A binder for this site on tRNA-uridine aminocarboxypropyltransferase from Aeromonadales faces a mixed chemical problem. Loops present backbone groups that need hydrogen-bond partners, while aromatic side chains that favor burial lie beside positive charges that are costly to take out of water.

Target sequence: MSRVTCPRCRLPERTCLCAQVQPQTCPLPVVVLQHPQEAKHAKSTVPLLQLALPDVTRVVAEAMAPLSPPAQGRWWLLYPDDKAVDIDTTAPAGLDISGLVVLDGTWRKTRRLRHLNPWLNELPALSFSRAPAGRYAMRKGPGGQALSTLESLAHVLHRLSPVFDPAPLHHLLACRVAQFHPHGYA

Starting minibinder, 66 residues: QFLFFNPYSEYFAKRRLRQAAADDPEFLALATRYLDRFMEENDDGEEFYRLIDYFYAELERRRRRR

Modelled complex:
């Protein structure tokens, strides 16, 4: 019996997370461009983002049409870049951030997405420097904990809108991670 | 075990190594070049973090030789 899936969360019914979802309104438009190979990974956090933030747009493709400019402000690319504005050291007042584009994939895959979508490179870039180390990574070591796409976006949304509470996202992620490690992380 | 492997994880792992090795610029330059080449050519998050751990061990060995 390979799988019976929940029609809402698309997880196998024995690992359904719908009871753990506390839906929130995303404080600004978010588009996640997800590499198709990442969409097939069981551990992708983008489906969890959509459950918790139903107004986030997910695009599973290697290429997409450029986004239409917003009526006010600009789309910004959330991506680690030395020239990116650091939201942890720059006050968001005065930035014209009206929406975020987030790329989901490995370093190589997200570089491929930028190559195939050159309009992304014309957007102003936003990054961060002070997010906590990922609590839910499945490794220990001196290099620290890996940071998920969900954790990265939750941090930035809270910095852009302090009334946005990232805790329901973190709770949902913790529940998902526990399904892979029912005895916890040491 | 599966890691959440994405550009932010790689970016912060490199930053932490840079901070840890700030007093050894020759080692830092070598490690940075190797990590950058690995990231250009590979998508394996487990191998990336094994490489990070290798560089931390090498940094410790260099400190003992001082």
């Amino acid at each position: 019996m390979s799988r019976v899936t929940c029609p809402r969360c698309r997880l196998p019914e024995r690992t359904c997370l719908c009871a753990q979802v506390q839906p929130q309104t995303c404080p600004l438009p978010v588009v996640v461009l997800q590499h198709p190979q990442e969409a097939k990974h069981a551990k992708s956090t983008v489906p969890l983002l959509q459950l918790a933030l139903p107004d986030v747009t997910r695009v599973v493709a290697e290429a997409m049409a450029p986004l239409s400019p917003p009526a006010q402000g600009r789309w910004w690319l959330l991506y680690p870049d030395d020239k990116a504005v650091d939201i942890d050291t720059t006050a968001p007042a005065g930035l014209d951030i009206s929406g975020l584009v987030v790329l989901d994939g490995t370093w190589r895959k997200t570089r491929r997405l930028r190559h195939l979508n050159p309009w992304l490179n014309e957007l102003p870039a936003l990054s961060f420097s002070r997010a906590p180390a990922g609590r839910y990574a499945m490794r220990k070591g001196p290099g620290g904990q890996a940071l998920s796409t969900l954790e990265s976006l939750a941090h930035v949304l809270h910095r852009l809108s302090p009334v946005f509470d990232p805790a329901p996202l973190h709770h949902l992620l913790a529940c998902r991670v526990a399904q892979f490690h029912p005895h916890g992380y040491a | 075990q599966f890691l959440f492997f994405n550009p932010y994880s790689e970016y912060f792992a490199k930053r932490r190594l840079r901070q840890a090795a700030a007093d050894d610029p020759e080692f830092l330059a070598l490690a940075t070049r190797y990590l950058d080449r690995f990231m250009e050519e590979n998508d394996d998050g487990e191998e990336f973090y094994r490489l990070i751990d290798y560089f931390y061990a090498e940094l410790e060995r260099r400190r003992r030789r001082r």

All structures here are computed rather than measured, as is every verdict on whether a change strengthens, weakens or preserves binding. Each variant is made from the best design so far and compared with it.

## Variant 1: position 43

Aspartate 43 to valine changes a binder loop residue that hydrogen-bonds to target Thr106 and forms salt bridges with Arg108 and Lys109. Computed binding goes down, so aspartate stays. Valine only grazes these residues, and its inability to pair with their polar groups probably explains the loss.

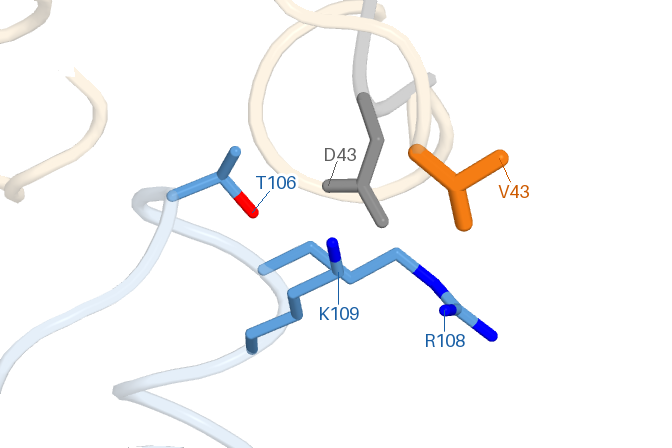
Aspartate 43 to valine, with the old side chain gray, the new one orange, and target Thr106, Arg108 and Lys109 blue. Dashes in these pictures mark polar contacts in a single prediction; a bond that most other predictions lack is treated as absent in the text.

## Variant 2: position 7

Proline 7 to alanine alters the binder's first helix where it rests against target Tyr79, Pro80, Trp107 and Thr110. The change is predicted to stabilize the complex greatly and is carried forward. Alanine retains the Trp107 contact and makes a backbone-to-backbone hydrogen bond with target Gly105. Proline lacks the amide hydrogen needed to donate such a bond, a likely reason why the smaller residue does better.

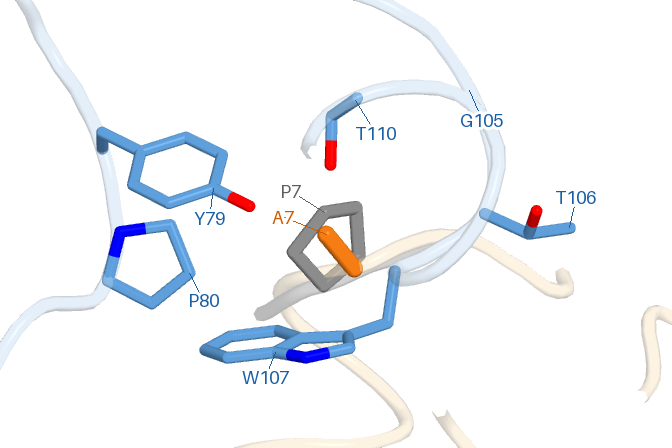
Proline 7 to alanine among target Tyr79, Pro80, Gly105 and Trp107.

## Variant 3: position 1

Glutamine 1 to glutamate adds a charge at the binder's tip, which touches target Met138. Computed binding holds steady, and the change is not kept. Glutamate lies against target His181 instead, suggesting an end that can trade partners cheaply.

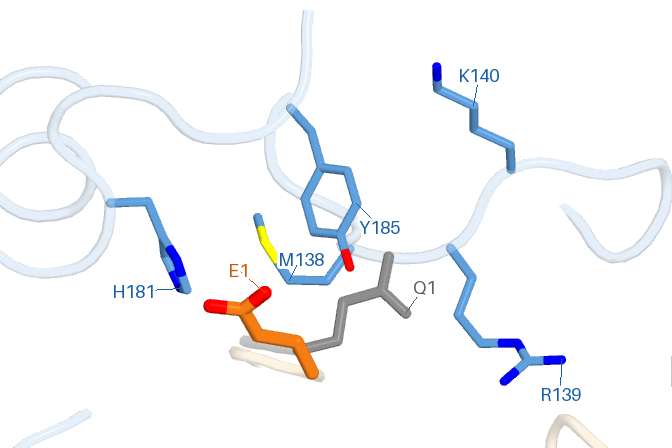
Glutamine 1 to glutamate near target Met138 and His181.

## Variant 4: position 16

Arginine 16 to alanine trims a first-helix side chain that hydrogen-bonds to the backbone of target Gly143. The predicted effect is neutral, so arginine remains. Alanine scarcely reaches Gly143, and binder Ser9 loses its bond to the backbone of target Leu147. Neither bond appears essential.

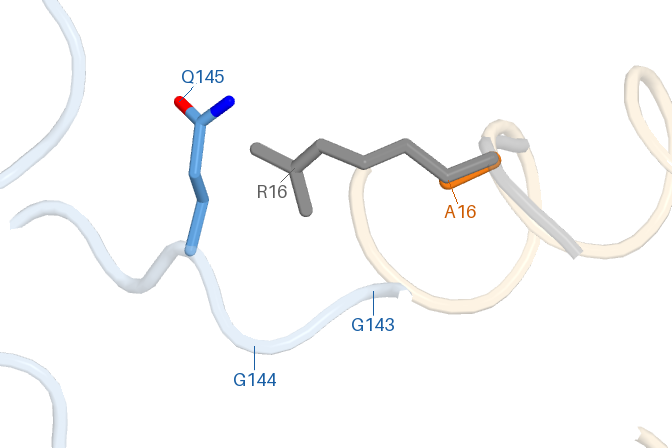
Arginine 16 to alanine beside target Gly143, Gly144 and Gln145.

## Variant 5: position 16

Arginine 16 to threonine replaces the same partner of target Gly143 with a short polar residue. Again computed binding is about level, and arginine stays. Threonine finds no lasting target contact, supporting the idea that this position contributes little.

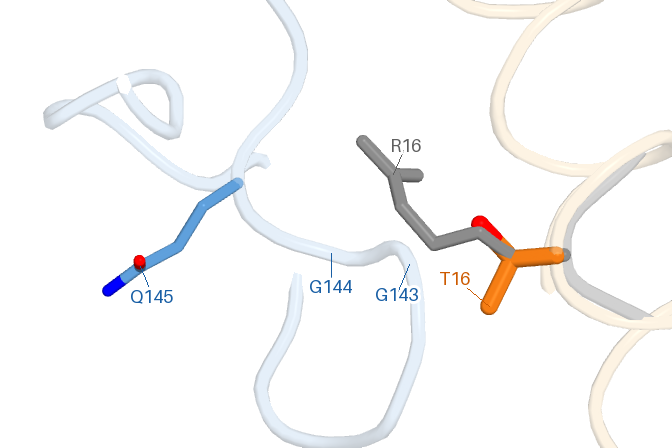
Arginine 16 to threonine beside target Gly143, Gly144 and Gln145.

## Variant 6: positions 8 and 9

Tyrosine 8 to isoleucine accompanies serine 9 to arginine in the first helix. Tyrosine nestles among target Leu78, Tyr79, Pro80 and Phe128 and bonds to the Tyr79 backbone. Serine touches target Ala146 and bonds to the Leu147 backbone. The pair is expected to hurt and is dropped.

Isoleucine reaches only Pro80. Arginine contacts target Met138, Ala146 and Leu147, bonds to the Ala146 backbone and forms a salt bridge with Glu151. Lost aromatic packing may outweigh these gains, but neither change is tested alone.

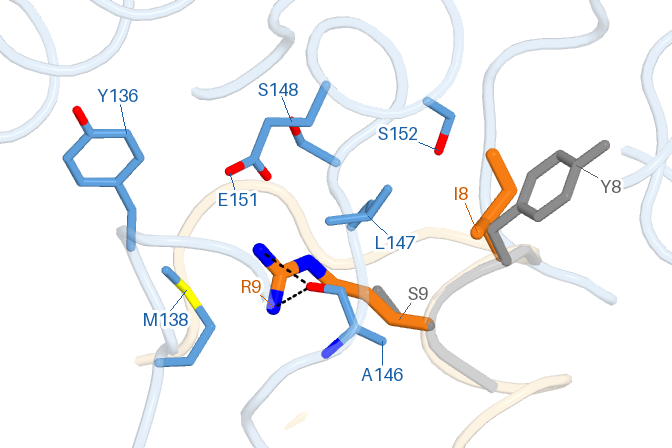
Tyrosine 8 to isoleucine and serine 9 to arginine, with target Met138, Ala146, Leu147 and Glu151.

## Variant 7: positions 7 and 16

Alanine 7 to proline is combined with arginine 16 to alanine. The old residues bond to the backbones of target Gly105 and Gly143, respectively. Computed binding goes down sharply, and neither change is kept. Proline regains its earlier contacts but forfeits the Gly105 bond. Since the change at 16 is neutral alone, proline is the likely cause.

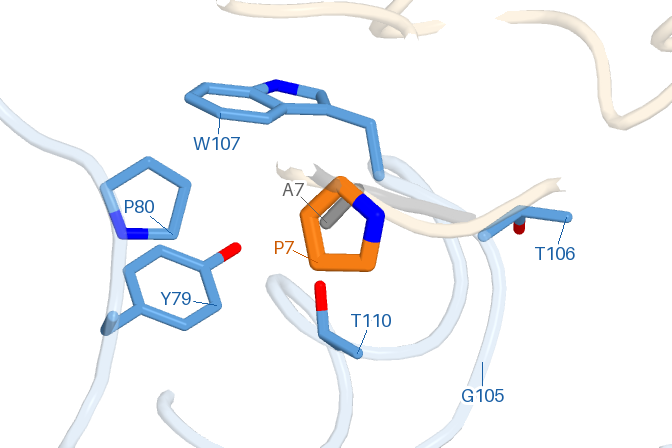
Alanine 7 to proline among target Tyr79, Pro80, Gly105 and Trp107.

## Variant 8: positions 9 and 39

Serine 9 to phenylalanine comes with methionine 39 to asparagine. Serine bonds to the backbone of target Leu147, while methionine, in the second helix, leans on target Trp107. Together they are predicted to destabilize the complex severely and are discarded. Phenylalanine meets target Gln145 and Ala146 without serine's bond, and asparagine still touches Trp107. Bulk at 9, polarity at 39 or both could be responsible.

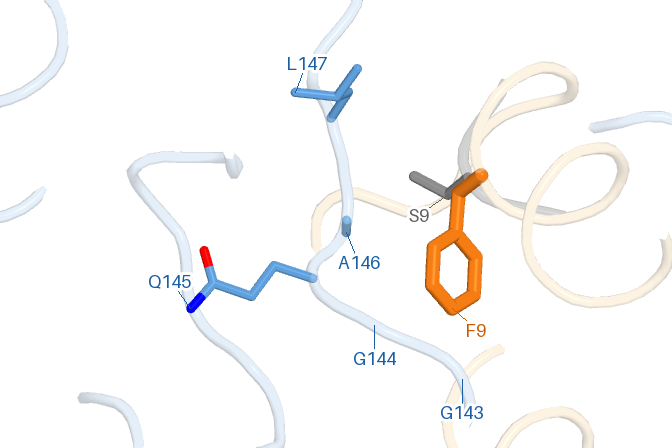
Serine 9 to phenylalanine near target Gln145, Ala146 and Leu147.

## Variant 9: position 56

Tyrosine 56 to phenylalanine removes the hydroxyl from a third-helix ring lying against target Pro142. Little difference is predicted, so tyrosine stays. The new ring touches both Pro142 and Gly143, and the hydroxyl seems dispensable.

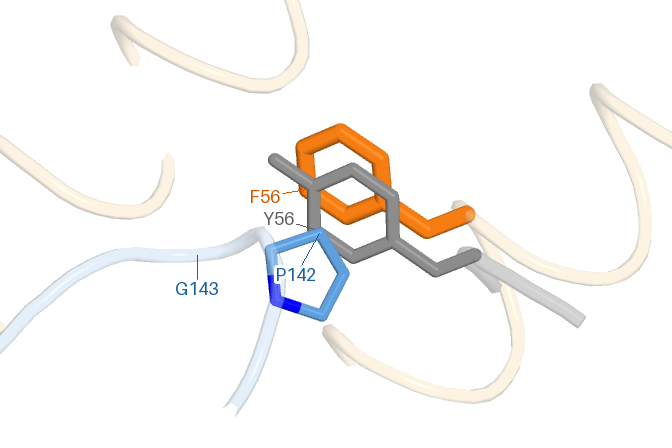
Tyrosine 56 to phenylalanine beside target Pro142 and Gly143.

## Variant 10: positions 40 and 50

Glutamate 40 to aspartate shortens the second helix's salt-bridge partner for target Arg111, while arginine 50 to glutamate changes a third-helix residue without a stable target contact. Computed binding is essentially unchanged, and neither is adopted. Aspartate preserves the bridge and binder Glu50 remains unengaged, which plausibly explains the tie.

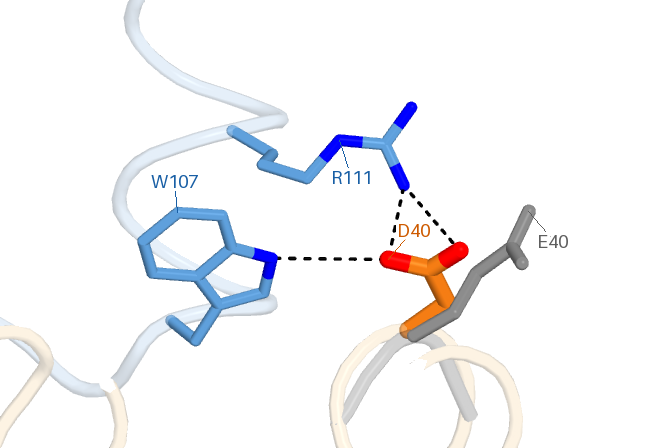
Glutamate 40 to aspartate near target Trp107 and Arg111.

## Variant 11: positions 10 and 49

Glutamate 10 to threonine is paired with tyrosine 49 to glutamate. Binder Glu10, in the first helix, touches target Trp107 and bonds to its backbone. Binder Tyr49, in the third, lies against target Arg139. The combination is expected to hurt and is set aside. Threonine hardly reaches Trp107, and the new glutamate contacts target Met138 instead of Arg139. Either loss could matter, as could contacts lost elsewhere.

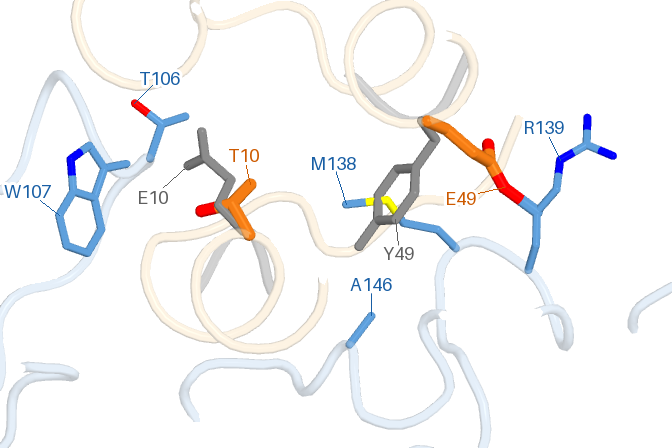
Glutamate 10 to threonine and tyrosine 49 to glutamate, with target Trp107, Met138 and Arg139.

## Variant 12: positions 2 and 15

Phenylalanine 2 to tyrosine changes a loop residue touching target Lys43, Met138, Phe180 and His181. Arginine 15 to lysine changes a first-helix residue that only brushes target Ser129. The prediction stays about level, and both are left behind. Tyrosine settles against target Arg139 and lysine has no persistent partner, again suggesting an adaptable N-terminus.

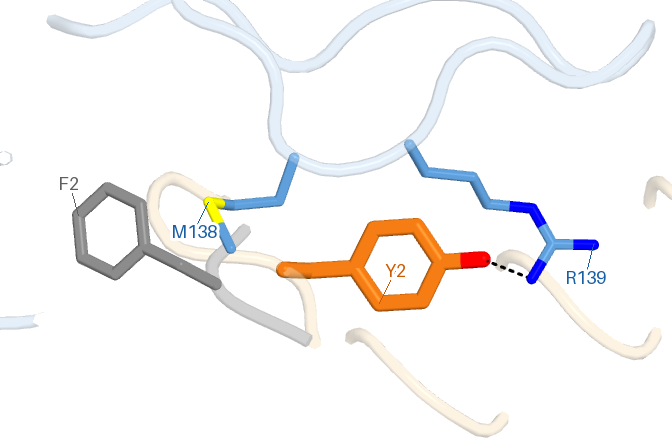
Phenylalanine 2 to tyrosine near target Met138 and Arg139, with the old binder overlaid on the new pose.

## Variant 13: position 39

Methionine 39 to phenylalanine places a ring where the binder meets target Trp107. Computed binding goes down steeply, so methionine stays. Phenylalanine also touches Trp107, and the contacts alone do not explain the drop. Methionine's flexible, nonpolar chain may simply fit better.

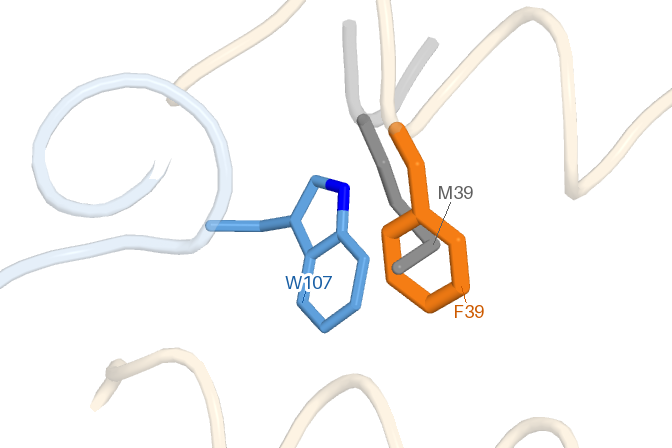
Methionine 39 to phenylalanine beside target Trp107.

## Variant 14: positions 27 and 40

Phenylalanine 27 to leucine and glutamate 40 to asparagine both alter the second helix. Phenylalanine has no lasting target contact, while glutamate forms the salt bridge with target Arg111. The pair is expected to help, and both changes are carried forward.

Asparagine hydrogen-bonds to target Trp107 and Arg111, which may be worth more than the salt bridge. Leucine remains unengaged with the target but could affect the binder's own packing, so the credit cannot be assigned.

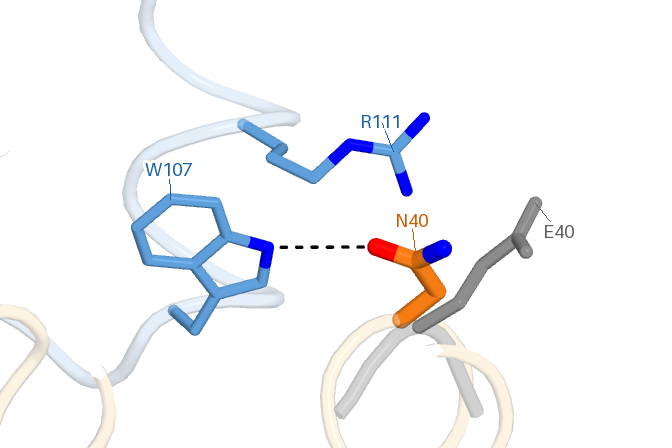
Glutamate 40 to asparagine near target Trp107 and Arg111.

## Variant 15: positions 10 and 11

Glutamate 10 to glutamine joins tyrosine 11 to alanine. Both old residues touch target Trp107, and tyrosine also contacts Pro80 and hydrogen-bonds to Asp82. Computed binding scarcely moves, and neither change is kept. Glutamine preserves the bond to the Trp107 backbone, and alanine still meets Pro80 and Trp107, so the Asp82 bond appears optional.

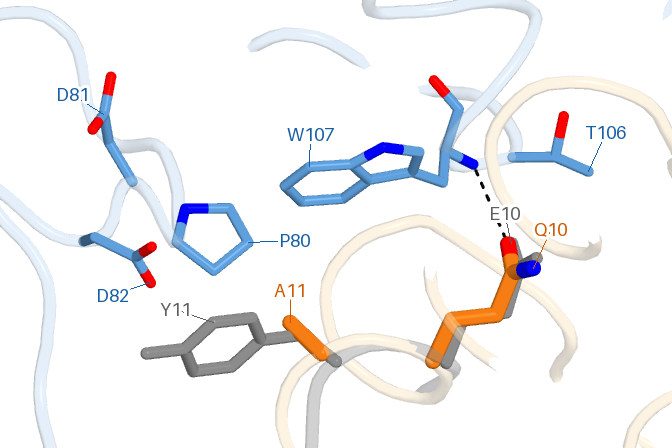
Glutamate 10 to glutamine and tyrosine 11 to alanine, with target Pro80, Asp82 and Trp107.

## Variant 16: position 1

Glutamine 1 to glutamate returns, with glutamine now only skimming target His41, Ala42 and Lys43. It is expected neither to help nor to hurt, so glutamine stays. Glutamate merely brushes target Lys43 and His181, probably too loosely for its charge to count.

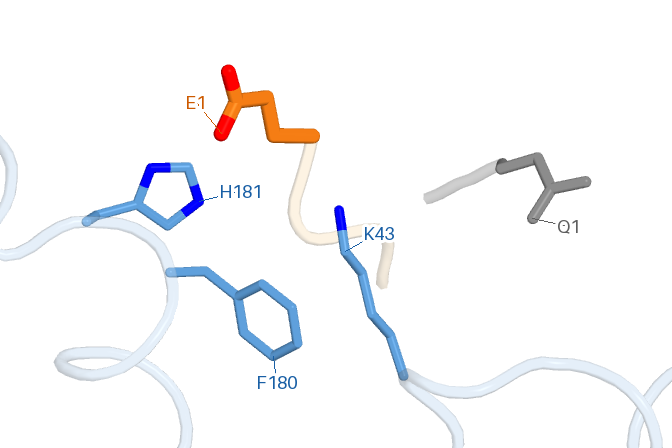
Glutamine 1 to glutamate near target Lys43 and His181, with the old binder overlaid on the new pose.

## Variant 17: position 56

Tyrosine 56 to tryptophan enlarges the ring against target Pro142. Predicted stability is much the same, and tyrosine remains. Tryptophan finds no partner beyond Pro142, so its extra surface apparently goes unused.

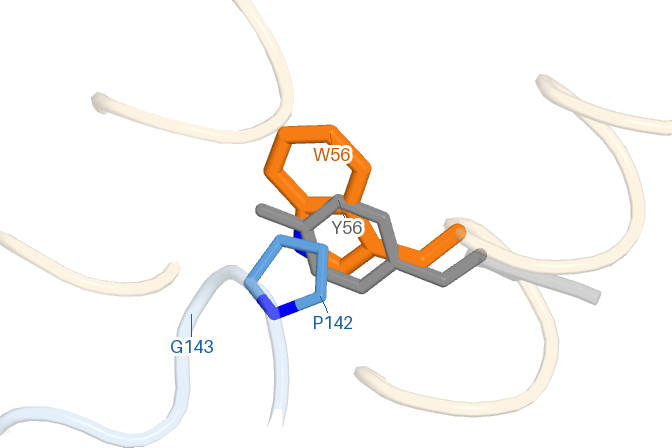
Tyrosine 56 to tryptophan beside target Pro142 and Gly143.

## Variant 18: position 10

Glutamate 10 to glutamine, now alone, neutralizes a side chain bonded to the backbone of target Trp107. Computed binding is preserved, and the change is not adopted. Glutamine makes the same bond, suggesting that the charge is unnecessary.

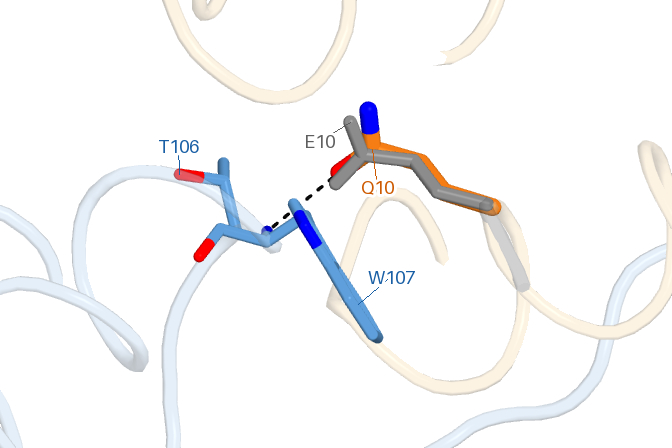
Glutamate 10 to glutamine beside target Thr106 and Trp107.

## The resulting design

The best design overall is variant 14, which carries proline 7 to alanine, phenylalanine 27 to leucine and glutamate 40 to asparagine. It is predicted to bind far better than the start, with a confidently modelled interface.

Final sequence: QFLFFNAYSEYFAKRRLRQAAADDPELLALATRYLDRFMNENDDGEEFYRLIDYFYAELERRRRRR

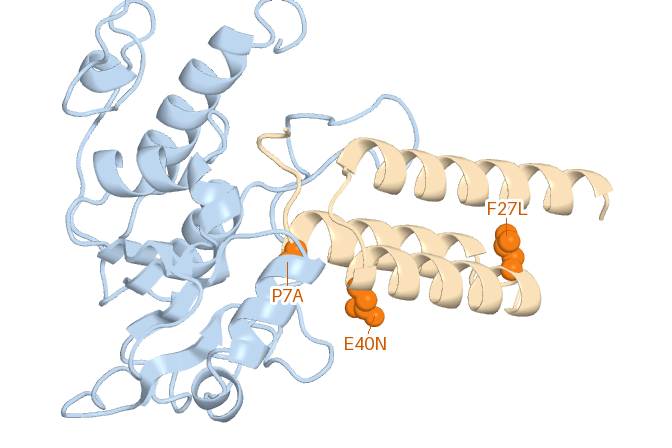
The final complex, with the target pale blue, the binder pale orange and the side chains that differ from the start as orange spheres.

## What this target wants

The predictions favor a binder whose first helix begins by pairing with the target's backbone. The clearest preference is for alanine over proline at position 7, apparently to bond with target Gly105. Beside it, they favor tyrosine at 8, among target Leu78, Tyr79, Pro80 and Phe128, and a small serine at 9, although that evidence comes from paired changes. Glutamate or glutamine at 10 reaches the backbone of target Trp107.

Around that tryptophan and its basic neighbors, the predictions favor flexible, nonpolar methionine at binder position 39, hydrogen-bonding asparagine at 40 together with leucine at 27, and negatively charged aspartate at 43. Binder positions 1, 2, 11, 15, 16 and 50 tolerate the changes tried, and each aromatic tested at 56 serves about equally.

They argue against proline at 7, phenylalanine at 39 and valine at 43. They also disfavor the binder combinations Ile8 with Arg9, Phe9 with Asn39, and Thr10 with Glu49.